Nanobody design against a bacterial DUF3574 domain-containing protein

The starting design is a 122-residue nanobody that meets its target, a bacterial DUF3574 domain-containing protein, mainly through CDR3. All structures and changes in binding described here come from computer prediction, with nothing measured at the bench.

Target sequence: MTKELAEQLGARKNASTLLVLFIPSVDRYGVAIDQDAWVERALSFLGSAFGGATAFPQAKGVWRDDGRNAELVFDAPVIVNCYTSETLIEQEIDSLRAFLLEMGSETRQGAVGLVIDRDYLEIEFPLENDPHG

Starting nanobody, numbered sequentially along the chain rather than by an antibody scheme: EVQLQASGGGFVQPGGSLRLSCAASGATSNIYTMGWFRQAPGKEREFVSAIDYNDPSYHYYADSVKGRFTISRDNSKNTVYLQMNSLRAEDTATYYCAWEEGRGRYAHFDYWGQGTQVTVSS

CDR3 lies along the target's R28 and R68 and extends its own R105 toward target W63, Y120 and E122. The binder's T33, F47, A50, Y60 and F109 gather around target Y29, while its Y32 and Y58 rest on target P126. All mutations below are in the binder, and each candidate is compared with the parent sequence, the best design up to that point.

1. Y106W is expected to leave binding about the same. In CDR3, the tyrosine packs against target R28 and V73 and hydrogen bonds to target D75. Tryptophan keeps V73 and reaches W63 but loses the other contacts, which looks like an even trade. The mutation is not kept.

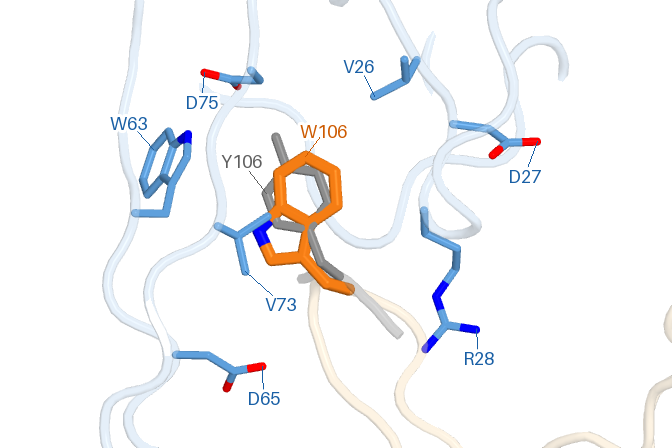
Y106W near target R28, W63, V73 and D75, with the old side chain in gray, the new one in orange and target residues in blue. Here and below, any dashes link polar atoms that lie close in one sampled model; the text counts only contacts that most of the models share.

2. Y32F is expected to give a stronger binder. This CDR1 ring packs on target R28 and P126 either way, but phenylalanine gives up a hydrogen bond to the backbone of target F125. Burying a hydroxyl may cost more here than that bond repays. This becomes the parent sequence.

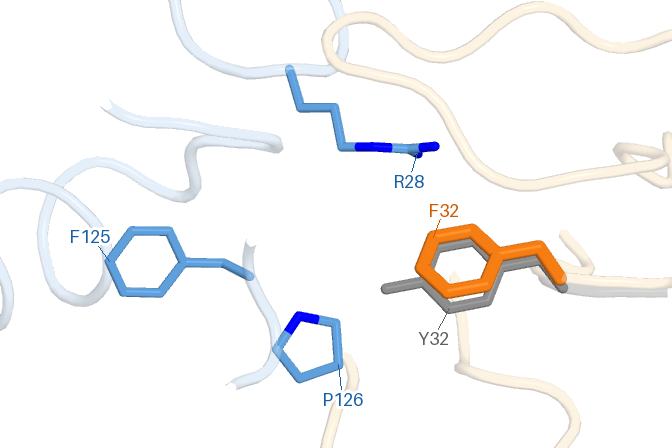
Y32F with target R28, F125 and P126.

3. With A50G+Y58P+R105N, a much weaker binder is expected. In the parent sequence, CDR2 residues A50 and Y58 pack on target Y29 and P126 respectively, and CDR3's R105 forms a salt bridge with target E122. The candidate cannot be placed reliably on the target. It removes a methyl group, a ring and a charge together, so no single cause can be assigned, and it is dropped.

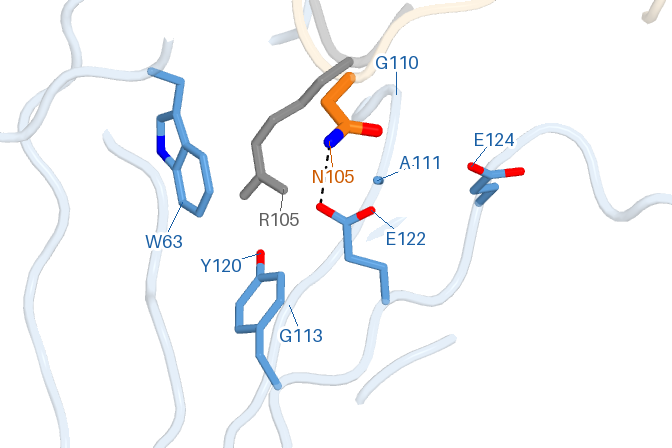
R105N with target W63, A111, Y120 and E122.

4. Y53R makes no appreciable difference to predicted binding. Neither side chain at this CDR2 position holds a lasting contact with the target, and elsewhere the binder's H108 merely swaps a hydrogen bond from target E71 to D65. The parent sequence stands.

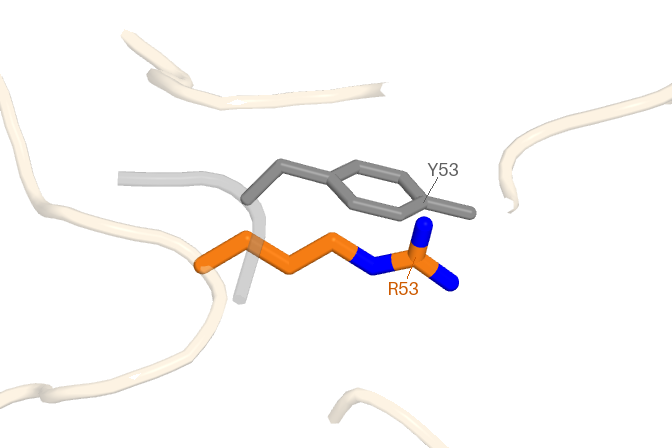
Y53R, with no target residue near enough to draw.

5. A50G+Y106F+A107G is expected to bind far more weakly. Both alanines pack on target Y29, and A107 also pairs its backbone with that of target R28. Phenylalanine cannot make Y106's hydrogen bond to target D75, and the glycines may loosen the fit around Y29. No dependable complex emerges to separate these possibilities, and the candidate is discarded.

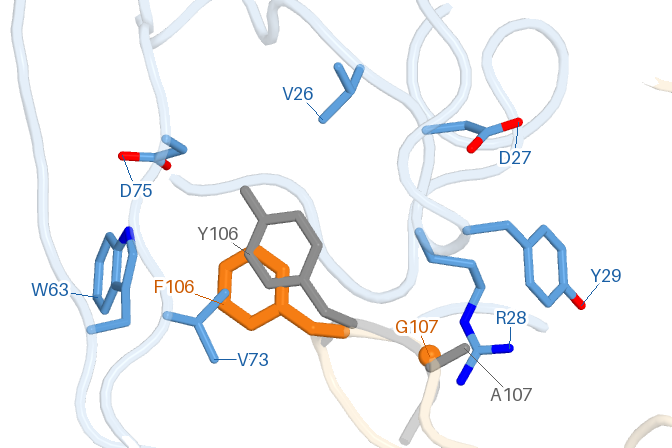
Y106F+A107G with target R28, Y29, W63, V73 and D75.

6. E101T+D110L is also expected to be a much weaker binder. Both CDR3 residues engage target R68 in the parent sequence, E101 through its backbone and D110 through a salt bridge. Removing two acids near an arginine plausibly hurts, though the candidate's placement is too uncertain to confirm this. Neither mutation is kept.

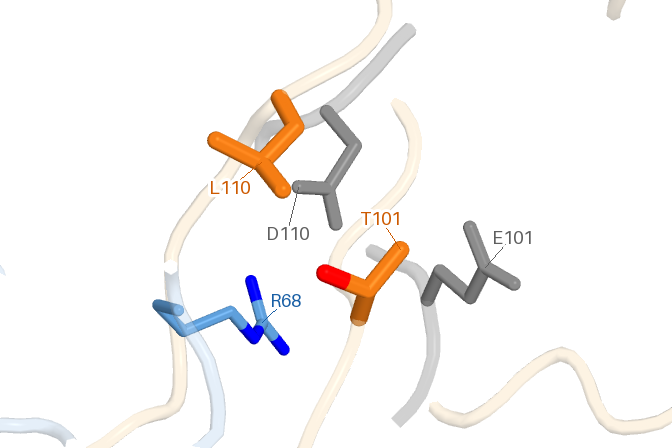
E101T+D110L laid onto the parent sequence's pose, beside target R68.

7. D52N yields what is expected to be a stronger binder. The CDR2 aspartate only grazes target P126, whereas asparagine packs against it. A neutral amide probably sits more easily than a charge beside the nonpolar proline ring. Although the binder's H108 loses its hydrogen bond to target E71, D52N is carried forward.

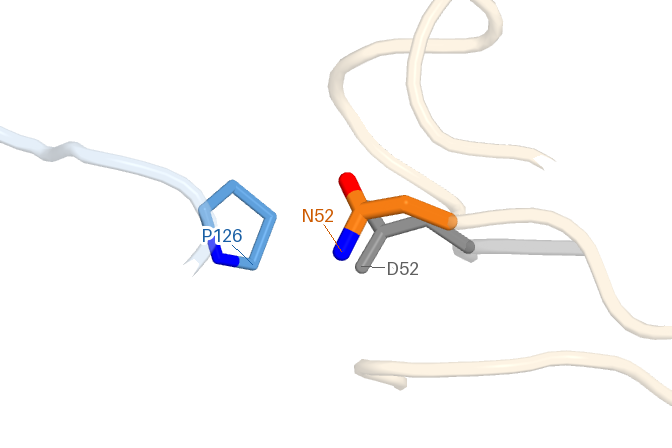
D52N beside target P126.

8. For Y58F, expected binding is essentially unchanged. Both rings pack on target P126, suggesting that the hydroxyl contributes little at this CDR2 position. The parent sequence keeps its tyrosine.

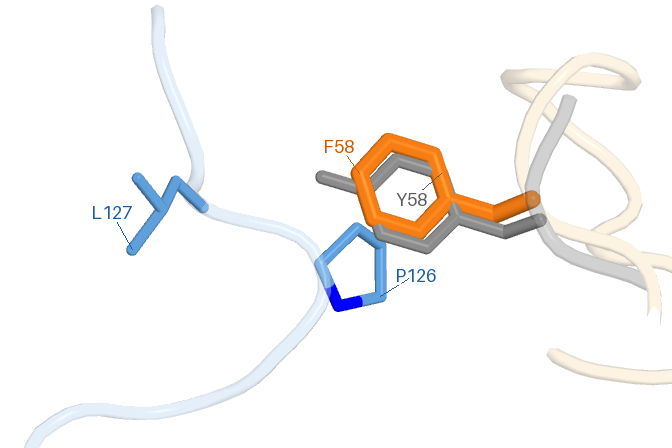
Y58F with target P126 and L127.

9. Y53R+Y106W+F109M is expected to be a stronger binder. W106 retains the tyrosine's packing on target R28 and V73, adds V26 and W63, and packs on D75 in place of the hydrogen bond. R53 stays clear of the target, and M109, in CDR3, touches target Y29 more lightly than phenylalanine does. Elsewhere, the binder's T33 gains a hydrogen bond to target Y29, and its D55 and Y58 gain packing on target P126 and S105 respectively. Y53R and Y106W were each neutral on earlier parent sequences, so the gain may reflect F109M, the combination or the changed background. All three are carried forward.

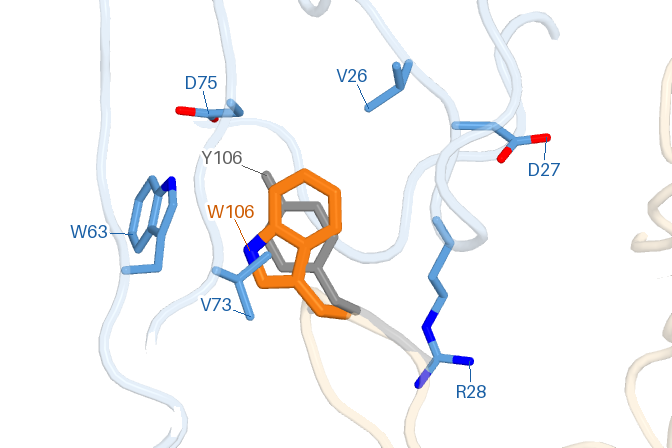
Y106W with target V26, R28, W63, V73 and D75.

10. A far weaker binder is expected from E100Y+G102N+G104A. All three CDR3 residues face target R28: E100 forms a salt bridge, G102 brushes it and G104 hydrogen bonds through its backbone. The candidate has no reliable docked position, perhaps because it loses the charge pair or because the loop needs its glycines to turn. It is set aside.

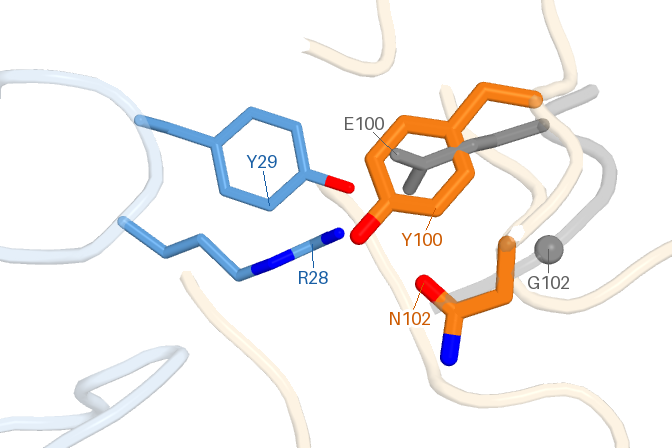
E100Y+G102N laid onto the parent sequence's pose, near target R28 and Y29.

11. M109D alone is expected to make a much weaker binder. Methionine has only slight contact with target Y29, yet with aspartate the model no longer settles on a complex. So light a contact hardly explains the loss. A charge may be poorly tolerated beside the aromatic ring, or CDR3 may need a hydrophobic residue here to hold its shape. M109 stays.

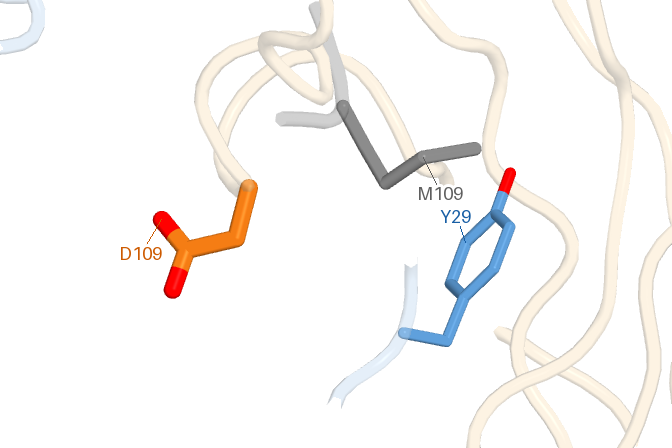
M109D laid onto the parent sequence's pose, beside target Y29.

12. S57N is expected to bind about as well as the parent sequence. The CDR2 serine skims target R108, while asparagine makes a backbone hydrogen bond to it and both packs on and hydrogen bonds to target H132. That histidine lies near the chain end, where contacts may be worth little, and the binder's H108 also loses its bond to target D65. The serine stays.

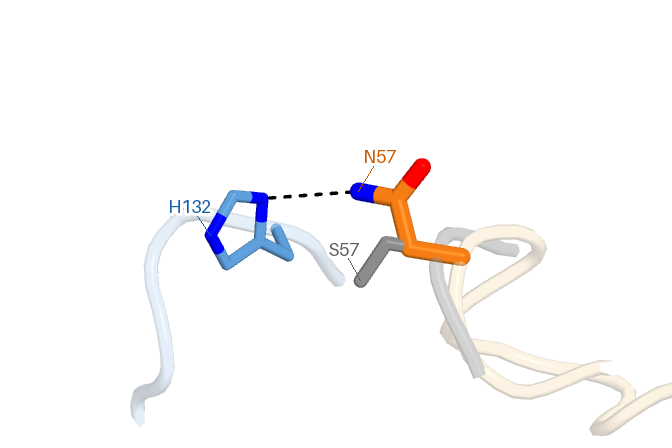
S57N beside target H132.

13. T33Y+D55Y is expected to weaken binding sharply. In the parent sequence, T33 in CDR1 hydrogen bonds to target Y29 and D55 in CDR2 packs on target P126. Either new ring could crowd the interface, but the candidate gives no trustworthy arrangement to inspect. Both mutations are dropped.

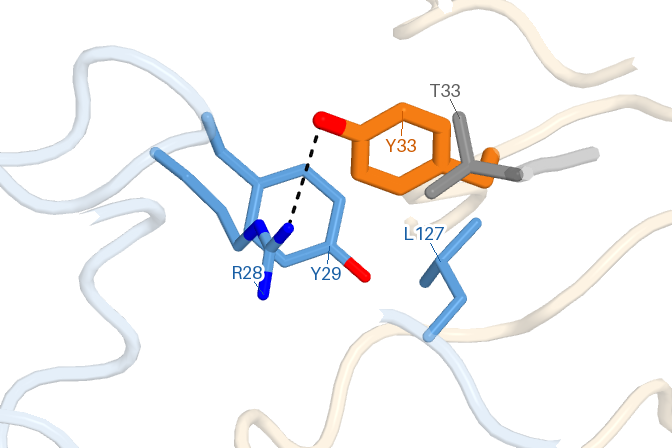
T33Y with target R28, Y29 and L127.

14. With R105I, the design is expected to be a far weaker binder. The arginine packs on target W63 and A111, hydrogen bonds to Y120 and the A111 backbone, and pairs with E122. Isoleucine lacks both the reach and the charged tip, and the predicted complex becomes unreliable. This single mutation suggests that R105 is an anchor, which could also account for candidate 3. The arginine is retained.

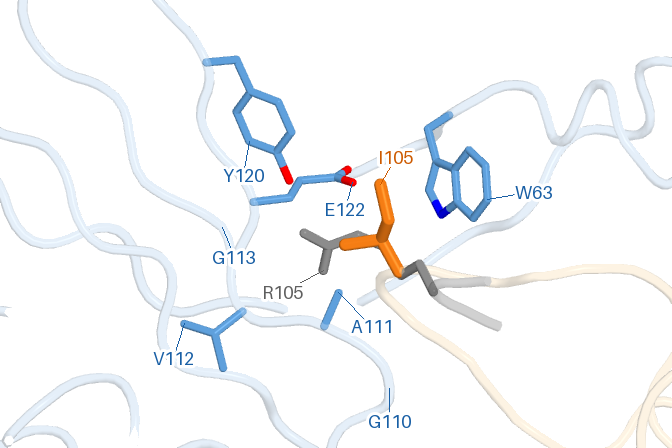
R105I with target W63, A111, Y120 and E122.

15. Y58F+H59T is expected to produce a stronger binder. In CDR2, F58 packs on target S105, F125 and P126 just as the tyrosine does, while T59 only brushes target R108, to which H59 makes a backbone hydrogen bond. These contacts do not explain the gain. The earlier neutral result for Y58F hints at H59T, but that mutation is not tested alone. The pair enters the parent sequence.

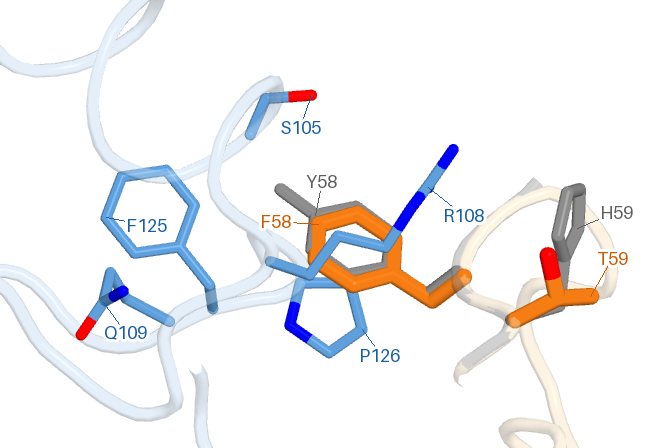
Y58F+H59T with target S105, R108, F125 and P126.

16. T33E+H108Q is expected to be a stronger binder. E33 keeps the hydrogen bond to target Y29, packs against it and adds a salt bridge to target R28. In CDR3, Q108 packs on target R68 as histidine does and hydrogen bonds to it through the backbone. The binder's Y60 gains contacts with target D27 and the R108 backbone, and its M109 now packs on target Y29. The new charge pair is a plausible cause, though neither mutation is isolated. Both are carried forward.

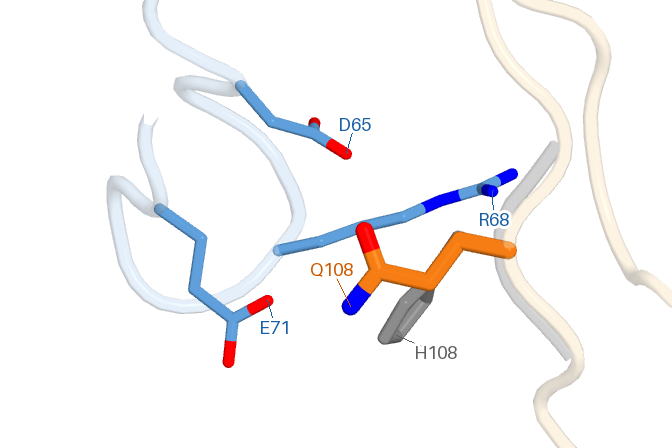
H108Q with target D65, R68 and E71.

17. For E100D+R105D+D110Q, the expectation is a much weaker binder. In the parent sequence, E100 pairs with target R28, R105 pairs with target E122, and D110 just reaches target R68. The candidate shortens the first, reverses the charge of the second and neutralizes the third, leaving no convincing complex. Given candidate 14, losing R105 may be enough, although the others could contribute. The parent sequence is unchanged.

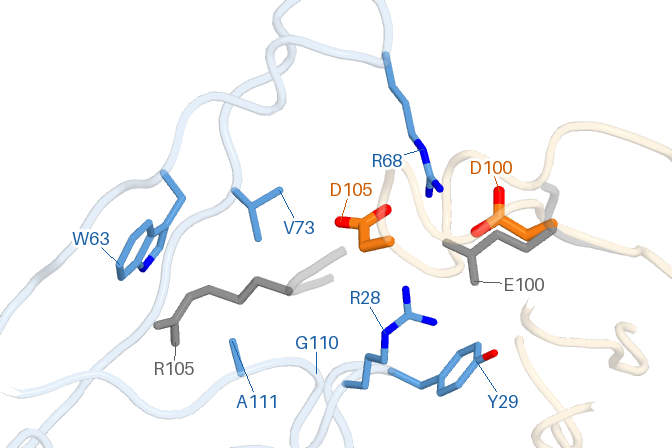
E100D+R105D laid onto the parent sequence's pose, near target R28, W63, R68 and A111.

The best design is candidate 16, which carries Y32F+T33E+D52N+Y53R+Y58F+H59T+Y106W+H108Q+F109M. Its interface is modelled with confidence, and it is expected to be a much stronger binder than the starting design.

Final sequence: EVQLQASGGGFVQPGGSLRLSCAASGATSNIFEMGWFRQAPGKEREFVSAINRNDPSFTYYADSVKGRFTISRDNSKNTVYLQMNSLRAEDTATYYCAWEEGRGRWAQMDYWGQGTQVTVSS

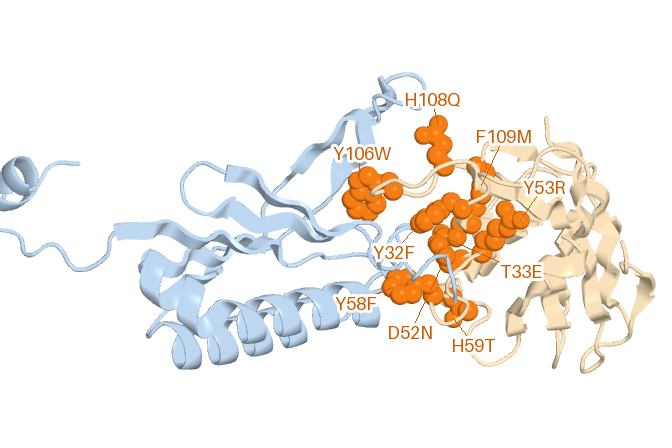
The final complex, with the target in pale blue, the binder in pale orange and side chains that differ from the start as orange spheres.

The predictions favor a binder that surrounds target R28 and Y29. Binder E33 and E100 pair with the arginine, the backbones of G104 and A107 hydrogen bond to it, and F47, A50, Y60, A107 and M109 pack around the tyrosine. Binder position 105 appears to need arginine's length and charge to reach target Y120 and E122, and position 106 suits a large aromatic against target W63 and V73. Near target P126, the models favor phenylalanine at binder position 32, a neutral amide at 52 and an aromatic ring at 58.

The clearest things to avoid, on these predictions, are replacing binder R105 and putting aspartate at 109. Evidence from combined mutations is less specific, but it argues for caution in trimming A50 and A107, enlarging the CDR3 glycines, removing CDR3 acids or adding bulky rings at 33 and 55.